# Antibody changes at the surface of the exodeoxyribonuclease 7 small subunit

The target is the exodeoxyribonuclease 7 small subunit from Syntrophomonadaceae.

Target sequence: MENINFELALKRLEDIVSLIEKGQLDLDESIKLFEEGMKLSVFCQTELEKADNKIKLLLADEETGELKIISQD

Starting antibody Fv, with heavy (HC) and light (LC) chains each numbered sequentially: VH: EVQLVESGGGLVQPGGSLRLSCAASGYTFSDYPIHWVRQAPGKGLEWVGYNNPQVDFSNYNEKFKGRFTISSDKSKNTAYLQMNSLRAEDTAVYYCSRLDRETGFDYWGQGTLVTVSS VL: DIQMTQSPSSLSASVGDRVTITCRASQAIRSFLAWYQQKPGKAPKLLIYSASSLQTGVPSRFSGSGSGTDFTLTISSLQPEDFATYYCQEYNPISSTFGQGTKVEIK

In silico complex, binder last:
């Protein structure tokens, strides 16, 4: 998983939250903003789960069956 | 080398439909929302809407809601503008552009002309 | 809805002139304000982003300033290739609004 995709999604989510906090949007626009924000939150969660599962697969694929967290240095 | 190329413009009768394509290359397509902007002859720029390919979410200028649909296909690095129930006032050059959250619409396609007349 | 109003709608100028175009937002915006140049038959070209940042490859005679509701594009010494229409734009994450344009013509 590329950190760039996750970071860009988080930044867009932050921008969306900032627009909602300013209170300058009408209700319909605020709802649309919230809808995309929820989708971005799900995307971010899914990308974290993909990265975690990839690490687990790499560790479980070893011949000894030994589990290691490669990215924990 | 970011490139955006629109296609699919042409002559169509009032009430007709047309689908425009915006083919993207030279960057990671899903990282940037694709916006559609139109310009009627002799007029200014008018925002139509966008699709965020990362989450397949679209939003529109309220003026076009119900008639226009914006979508994308990540496997083809292409965004689409489906226009239905076309009217003479929809005659314009249609541009696509990507949104960079810091620099705005930094790259534009060359535009594709849609002419709605009988 | 935010409206973006440009002033003037058009102007005539000579090569070497200093040109100033203003853009006013109907309510305060963050500094995500861009300026574009458009020549007949061509797509808009980004000049300035974040109100005052010069896009790569754009000559330094172009500059932008302002914040809140009032923004300015300045061309310090007009060149023959600068005769074009200029647009300001507010770019937020889910929508965009353009000014109506300012046409810069040869005097």
């Amino acid at each position: 998983m590329e950190n760039i995709n996750f970071e860009l999604a988080l930044k867009r989510l932050e921008d969306i939250v900032s627009l909602i906090e300013k209170g300058q949007l009408d209700l319909d626009e605020s709802i649309k903003l919230f809808e995309e924000g929820m989708k971005l939150s799900v995307f971010c969660q899914t990308e974290l789960e993909k990265a975690d599962n990839k690490i687990k697969l790499l560790l479980a694929d070893e011949e000894t069956g030994e589990l290691k967290i490669i990215s924990q240095d | 080398e970011v490139q955006l190329v629109e296609s699919g413009g042409g002559l169509v009768q009032p009430g007709g439909s047309l689908r425009l394509s915006c083919a993207a290359s030279g960057y990671t397509f899903s990282d940037y929302p694709i916006h559609w902007v139109r310009q009627a002859p002799g007029k200014g720029l008018e925002w139509v809407g966008y699709n965020n390919p990362q989450v397949d979410f679209s939003n529109y200028n309220e003026k076009f809601k119900g008639r226009f649909t914006i979508s994308s296909d990540k496997s083809k690095n292409t965004a689409y503008l489906q226009m239905n129930s076309l009217r003479a006032e929809d005659t314009a050059v249609y541009y696509c552009s990507r949104l960079d959250r810091e620099t705005g619409f930094d790259y534009w396609g060359q535009g594709t002309l849609v002419t709605v007349s009988s | 809805d935010i409206q973006m109003t440009q002033s003037p709608s058009s102007l005539s100028a000579s090569v070497g002139d200093r040109v100033t175009i203003t853009c006013r937002a109907s309510q305060a915006i963050r500094s995500f304000l861009a300026w574009y140049q458009q020549k007949p038959g061509k797509a808009p070209k980004l000049l300035i982003y974040s109100a005052s940042s010069l896009q790569t490859g754009v000559p330094s005679r172009f500059s932008g300033s302002g914040s809140g509701t009032d923004f300015t594009l300045t061309i310090s010494s007009l060149q023959p290739e600068d005769f074009a229409t200029y647009y300001c734009q507010e770019y937020n994450p889910i929508s965009s609004t353009f000014g109506q344009g300012t046409k810069v013509e040869i005097k």

All structures and binding effects described here are computed, not measured.

## 1. HC p.Arg101Gln

Q: HC Arg101, in CDR-H3, packs against target Lys11 and forms a salt bridge with target Asp15. What happens with p.Arg101Gln?

A: The change is expected to reduce affinity, so the starting design remains the parent sequence. The mutant cannot be placed reliably on the target. Glutamine is shorter and neutral, which points to the missing salt bridge as the likely cause.

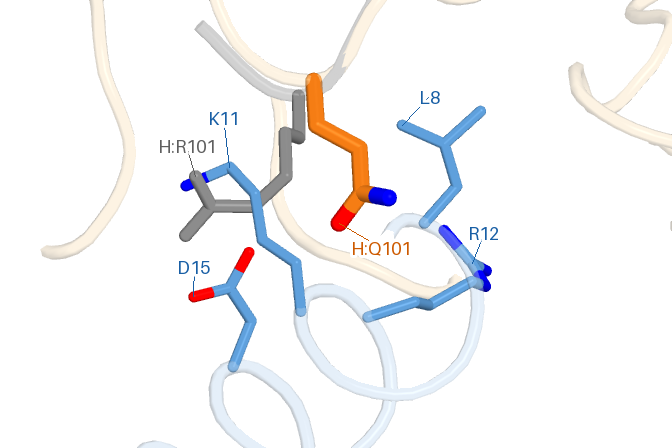
HC p.Arg101Gln near target Lys11, Arg12 and Asp15, with the old side chain in gray, the new one in orange and target residues in blue. Only one of the repeated predictions is pictured each time, with dashes for its possible hydrogen bonds; the text follows the consensus of the predictions, so the two can differ.

## 2. HC p.Asp31Glu

Q: HC Asp31, in CDR-H1, rests on target Asn5 and Leu8. What does the longer acid of p.Asp31Glu do?

A: Predicted affinity is essentially unchanged, and the parent sequence stays. Glu31 keeps only the Leu8 contact. HC Ser30 gains a hydrogen bond to target Asn5, while HC Gln54 gives up Asn5 and Phe43 for Leu8. These trades may roughly cancel.

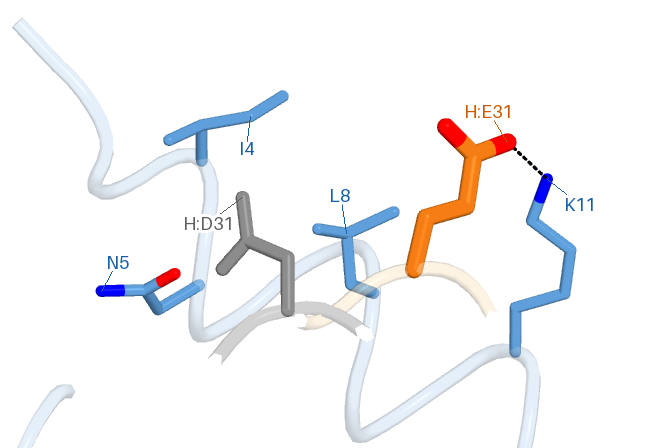
HC p.Asp31Glu beside target Asn5 and Leu8.

## 3. HC p.Phe57Tyr and LC p.Asn92Ala

Q: HC Phe57, in CDR-H2, lies across target Lys32, Glu35, Glu36 and Lys39. LC Asn92, in CDR-L3, touches target Leu19. How does a mutant with HC p.Phe57Tyr and LC p.Asn92Ala fare?

A: The modelled interface deteriorates, and neither change is kept. No trustworthy binding arrangement emerges. The added hydroxyl may fit poorly at HC 57, or alanine may offer too little at LC 92; the pair cannot tell us which.

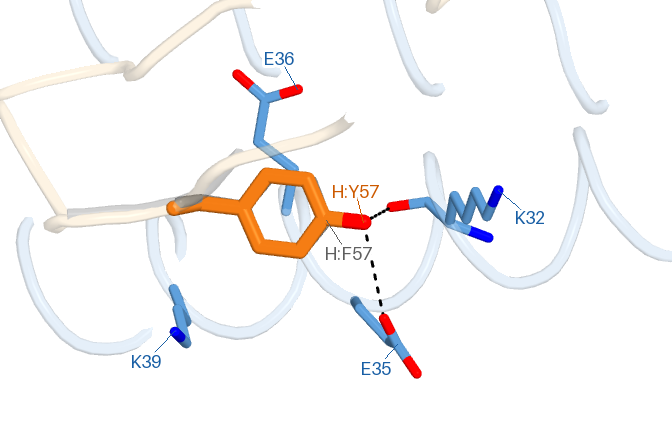
HC p.Phe57Tyr among target Lys32, Glu35, Glu36 and Lys39.

## 4. HC p.Asp31Ile and p.Gln54Leu

Q: HC Asp31 touches target Asn5 and Leu8, while HC Gln54, in CDR-H2, hydrogen-bonds to the Asn5 backbone and contacts target Phe43. What follows from p.Asp31Ile with p.Gln54Leu?

A: Together they are expected to enhance affinity, and this mutant becomes the parent sequence. Ile31 retains Asn5 and Leu8, and Leu54 settles against Asn5, Ala9 and Phe43. LC Arg30 also gains a hydrogen bond to target Ser18. Covering this largely nonpolar patch plausibly outweighs the lost backbone bond, though the credit cannot be divided between the changes.

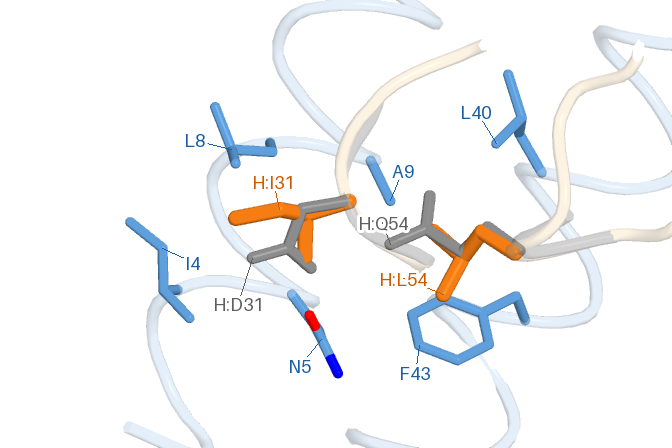
HC p.Asp31Ile and p.Gln54Leu around target Asn5, Leu8, Ala9 and Phe43.

## 5. HC p.Ile31Leu and p.Tyr50His

Q: HC Ile31 sits on target Asn5 and Leu8. HC Tyr50, in CDR-H2, hydrogen-bonds to target Arg12 and Glu36 and also leans on Glu36. What do p.Ile31Leu and p.Tyr50His bring?

A: A large drop in predicted affinity leaves the parent sequence in place. The mutant's position on the target is uncertain. Histidine probably cannot reach the partners of the tyrosine hydroxyl, although Leu31 may contribute too.

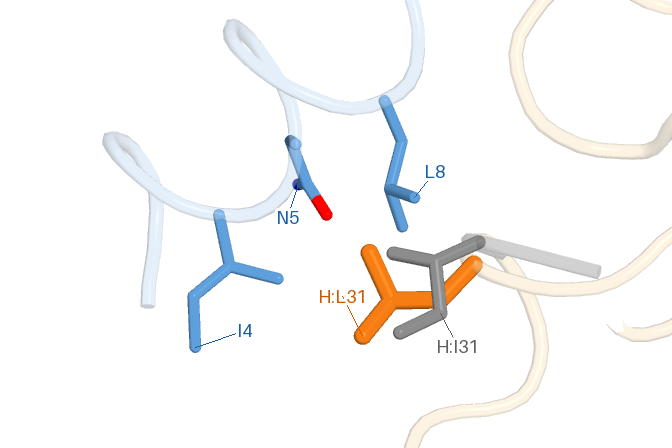
HC p.Ile31Leu next to target Ile4, Asn5 and Leu8.

## 6. HC p.Phe57Lys and LC p.Gln27His

Q: HC Phe57 covers target Lys32, Glu35, Glu36 and Lys39, whereas LC Gln27, in CDR-L1, only grazes target Gln24. What is the effect of HC p.Phe57Lys with LC p.Gln27His?

A: The modelled interface deteriorates sharply, and both changes are dropped. No dependable complex is predicted. Lysine could in principle pair with the glutamates, but it would also approach the target's lysines and remove a broad, flat packing surface. That makes it the likelier culprit.

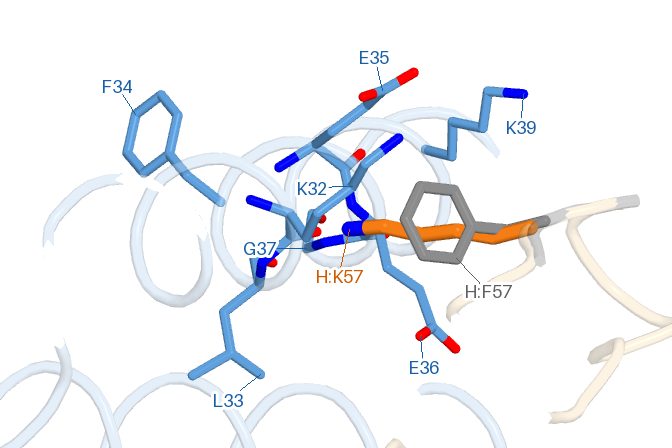
HC p.Phe57Lys laid onto the parent sequence's pose, near target Lys32, Glu35, Glu36 and Lys39.

## 7. HC p.Ile31Asp and p.Val55Ile

Q: HC Ile31 contacts target Asn5 and Leu8, and HC Val55, in CDR-H2, contacts target Lys39 and Leu40. What comes of p.Ile31Asp with p.Val55Ile?

A: This pair is expected to reduce affinity and is not carried forward. Ile55 adds a contact with target Phe43, but Asp31 touches only Leu8, and LC Arg30 loses its bond to target Ser18. A charge may suit the Leu8 surface less well, or the larger Ile55 may shift the fit.

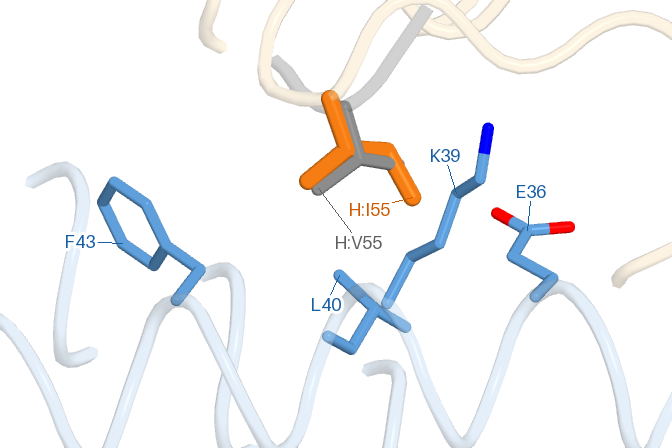
HC p.Val55Ile by target Lys39, Leu40 and Phe43.

## 8. HC p.Ser30Asn and p.Phe57Lys

Q: HC Ser30, in CDR-H1, just brushes target Asn5, and HC Phe57 spans target Lys32, Glu35, Glu36 and Lys39. How does p.Ser30Asn combine with p.Phe57Lys?

A: Predicted affinity falls steeply, so the parent sequence stands. The antibody finds no convincing placement. Lys57 has now accompanied a large loss alongside two different peripheral changes, strengthening the inference that it is responsible.

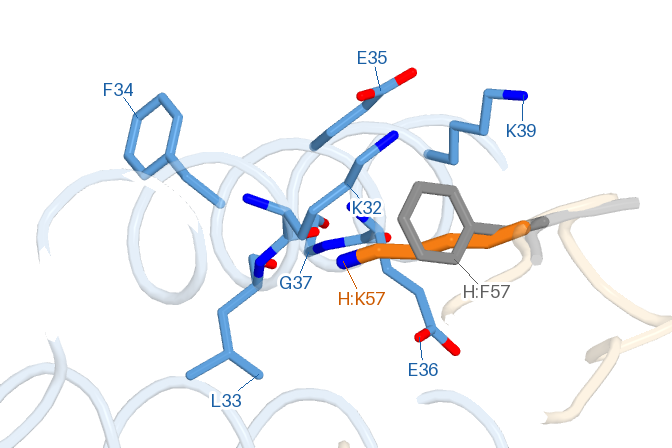
HC p.Phe57Lys overlaid on the parent sequence's pose, with target Lys32, Glu35, Glu36 and Lys39.

## 9. HC p.Ile31Asn and LC p.Asn92Asp

Q: HC Ile31 packs against target Asn5 and Leu8, and LC Asn92 against target Leu19. Where do HC p.Ile31Asn and LC p.Asn92Asp lead?

A: The modelled interface improves, and both changes enter the parent sequence. Asn31 hydrogen-bonds to Asn5 while keeping Leu8, and Asp92 still touches Leu19. LC Arg30 trades its bond with target Ser18 for a salt bridge with target Asp15. Either new polar contact could explain the gain, and HC 31 evidently need not be hydrophobic.

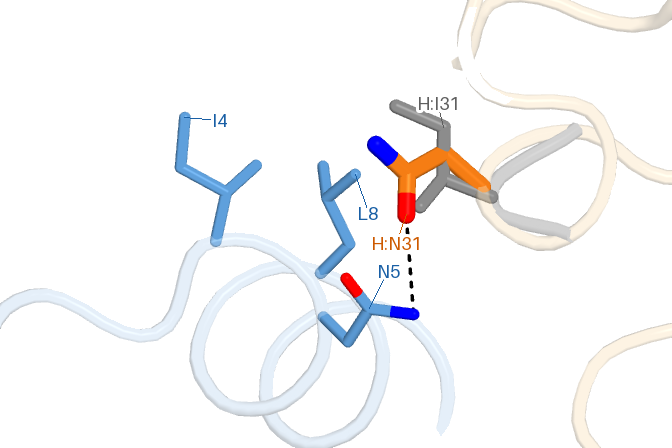
HC p.Ile31Asn alongside target Ile4, Asn5 and Leu8.

## 10. HC p.Arg101Trp and LC p.Gln27Ser

Q: HC Arg101 pairs with target Asp15 and lies against the like-charged target Lys11. LC Gln27 skims target Gln24. What happens with HC p.Arg101Trp and LC p.Gln27Ser?

A: The mutant is expected to reduce affinity greatly and is set aside. Its binding geometry is unresolved. Tryptophan would remove any repulsion from Lys11, but it cannot form the salt bridge, which probably matters more. An effect of Ser27 is not excluded.

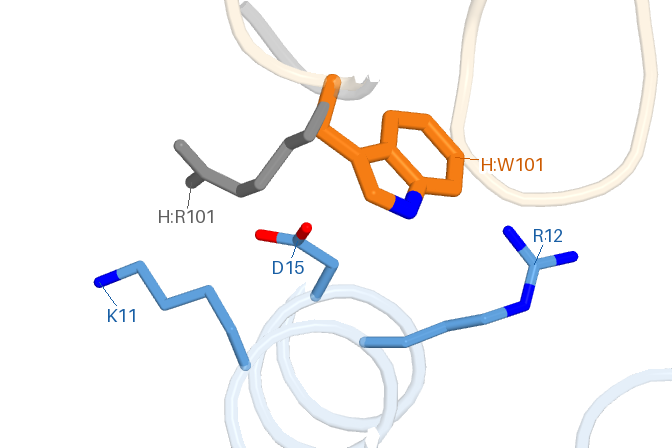
HC p.Arg101Trp superimposed on the parent sequence's pose, near target Lys11, Arg12 and Asp15.

## 11. HC p.Asp56Trp and LC p.Asp92Arg

Q: HC Asp56, in CDR-H2, makes only glancing contact with target Lys39, and LC Asp92 rests on target Leu19. What do HC p.Asp56Trp and LC p.Asp92Arg do?

A: Predicted affinity declines, and the parent sequence is retained. Trp56 hardly engages Lys39 despite its size, and Arg92 still meets Leu19. The salt bridge from LC Arg30 to target Asp15 disappears. Perhaps the new positive charge displaces Arg30, though neither change is tested alone.

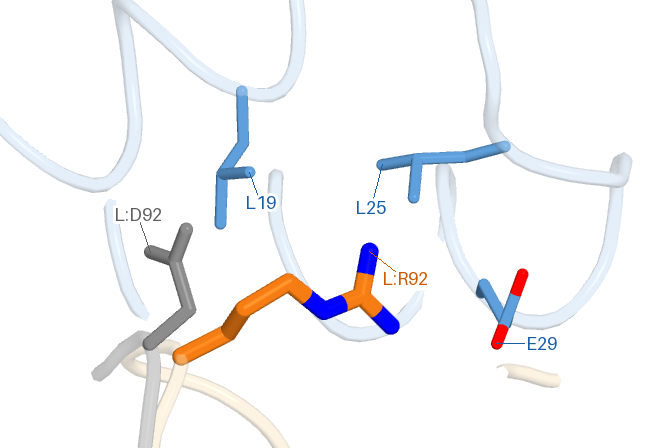
LC p.Asp92Arg with target Leu19, Leu25 and Glu29.

## 12. HC p.Tyr50Trp and p.Asn52Glu

Q: HC Tyr50 and HC Asn52, both in CDR-H2, hydrogen-bond to target Glu36, and Tyr50 also packs against it. What is the result of p.Tyr50Trp with p.Asn52Glu?

A: The modelled interface deteriorates badly, so neither is adopted. There is no reliable pose to inspect. Tryptophan lacks the hydroxyl, and glutamate would face Glu36 with a like charge, so the pair probably dismantles the bonding around that residue.

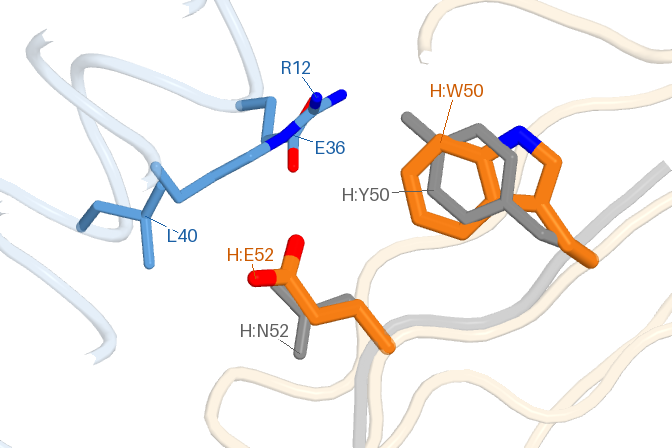
HC p.Tyr50Trp and p.Asn52Glu near target Arg12, Glu36 and Leu40.

## 13. HC p.Ser30Glu and p.Phe57Met

Q: In the current parent sequence, HC Ser30 hydrogen-bonds to target Asn5, and HC Phe57 lies over target Lys32, Glu35, Glu36 and Lys39. How do p.Ser30Glu and p.Phe57Met fare?

A: They are expected to reduce affinity substantially and are discarded. Glu30 scarcely reaches Asn5, Met57 misses Lys32, and LC Asp92 leaves target Leu19. A new salt bridge between HC Lys65 and target Asp28 does not compensate. Both the lost hydrogen bond and the slimmer side chain at HC 57 may contribute.

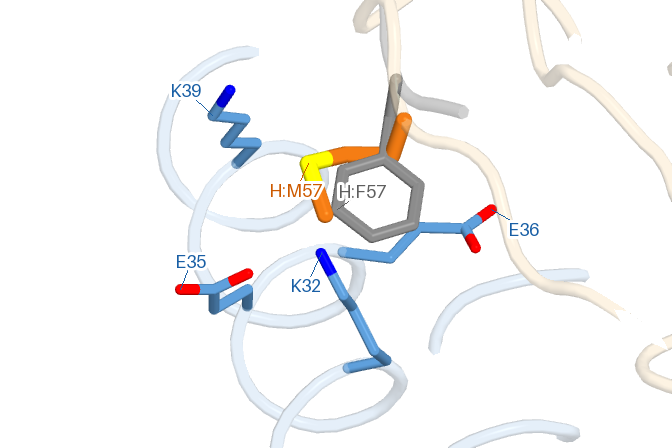
HC p.Phe57Met amid target Lys32, Glu35, Glu36 and Lys39.

## 14. HC p.Arg101Gln

Q: HC Arg101 still contacts target Lys11 and pairs with target Asp15, which LC Arg30 now also engages. What does p.Arg101Gln do in this setting?

A: Predicted affinity drops heavily, and arginine stays. Gln101 makes only faint contact with target Arg12 and Asp15, while LC Arg30 regains its bond to target Ser18. This single change suggests that LC Arg30 cannot stand in for the charge and reach of HC Arg101.

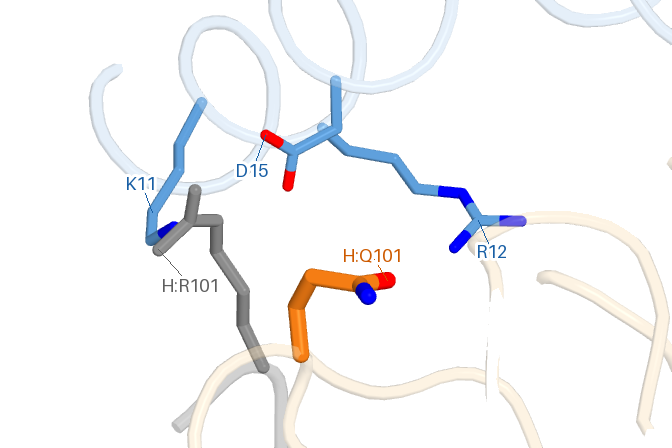
HC p.Arg101Gln facing target Lys11, Arg12 and Asp15.

## 15. HC p.Asn59Tyr and LC p.Pro93Thr

Q: HC Asn59, in CDR-H2, touches target Lys32. LC Pro93, in CDR-L3, sits against target Asp15 and hydrogen-bonds through its backbone to target Arg12. What follows from HC p.Asn59Tyr with LC p.Pro93Thr?

A: The modelled interface deteriorates markedly, and the parent sequence carries on. The complex is too uncertain to assign contacts. Proline's rigid ring may hold the backbone ready for Arg12, and tyrosine may crowd Lys32; either could account for the loss.

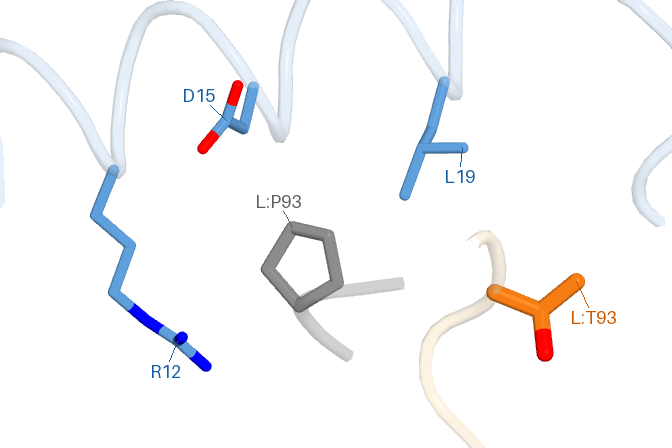
LC p.Pro93Thr laid onto the parent sequence's pose, beside target Arg12, Asp15 and Leu19.

## 16. LC p.Ser95Gly

Q: LC Ser95, in CDR-L3, has no consistent contact with the target. What does p.Ser95Gly do?

A: It is expected to enhance affinity and joins the parent sequence. Gly95 makes no steady contact either, but LC Pro93 now reaches target Ile16. LC Asp92 leaves target Leu19 and sits near the like-charged target Asp15. Glycine's backbone freedom may let the loop seat better, although these mixed contacts do not fully explain the gain.

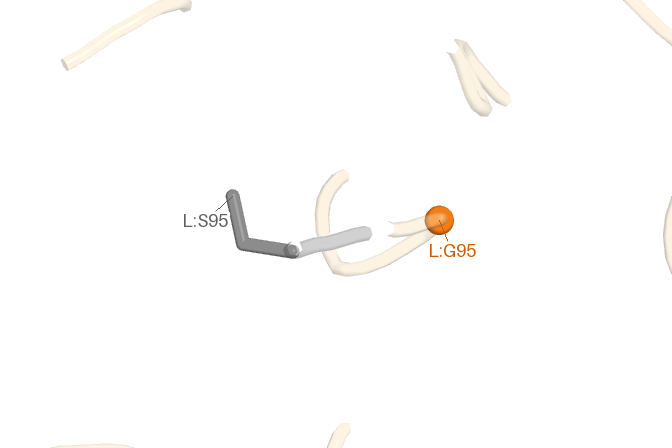
LC p.Ser95Gly with the earlier antibody laid onto the new pose, where no target residue is close enough to draw.

## 17. HC p.Val55Glu

Q: HC Val55 nestles against target Lys39 and Leu40. What is the effect of p.Val55Glu?

A: Predicted affinity is far lower, so valine remains. The mutant yields no credible arrangement on the target. Glutamate might pair with Lys39, but it would also put a charge near target Leu40, Phe43 and Glu36, a likely costly setting.

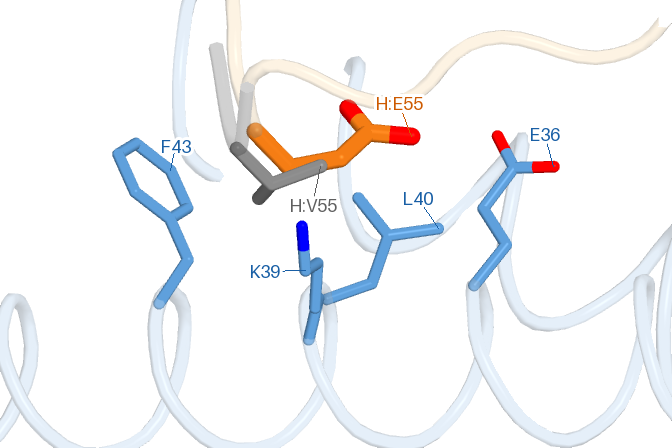
HC p.Val55Glu near target Glu36, Lys39, Leu40 and Phe43.

## The resulting antibody

The best design is mutant 16, which carries HC p.Asp31Asn, HC p.Gln54Leu, LC p.Asn92Asp and LC p.Ser95Gly relative to the start. It is expected to bind far better than the starting design, though confidence in its modelled interface is only moderate.

Final sequence: VH: EVQLVESGGGLVQPGGSLRLSCAASGYTFSNYPIHWVRQAPGKGLEWVGYNNPLVDFSNYNEKFKGRFTISSDKSKNTAYLQMNSLRAEDTAVYYCSRLDRETGFDYWGQGTLVTVSS VL: DIQMTQSPSSLSASVGDRVTITCRASQAIRSFLAWYQQKPGKAPKLLIYSASSLQTGVPSRFSGSGSGTDFTLTISSLQPEDFATYYCQEYDPIGSTFGQGTKVEIK

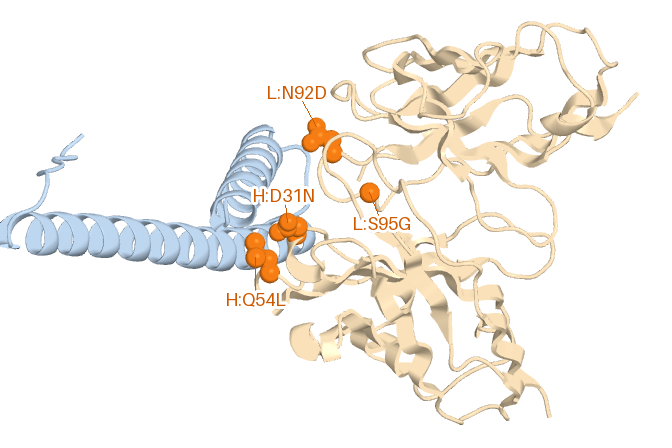
The final complex, with the target in pale blue, the antibody in pale orange and side chains that differ from the start as orange spheres.

## What this target wants from a binder

The predictions favor positive charge at target Asp15. HC Arg101 has the clearest support, with LC Arg30 supplying a further salt bridge. They also favor hydrogen-bonding side chains at target Glu36 and Arg12, as provided by HC Tyr50 and Asn52, and the ring of HC Phe57 across target Lys32 to Lys39. The evidence for those three antibody positions comes only from paired changes.

Modest nonpolar side chains appear to suit the neighboring patch: HC Leu54 on target Ala9 and Phe43, and HC Val55 on target Leu40. At HC 31, a neutral residue that rests on target Leu8 seems suitable. In CDR-L3, the favored arrangement has LC Pro93 bonding to target Arg12 and covering Ile16 and Leu19, LC Ile94 on target Leu33, and glycine at LC 95.

The predictions argue against removing the charge at HC 101 or introducing an acid at HC 55. Less directly, they disfavor replacing HC Tyr50, HC Phe57 or LC Pro93, and placing an acid at HC 52 or arginine at LC 92.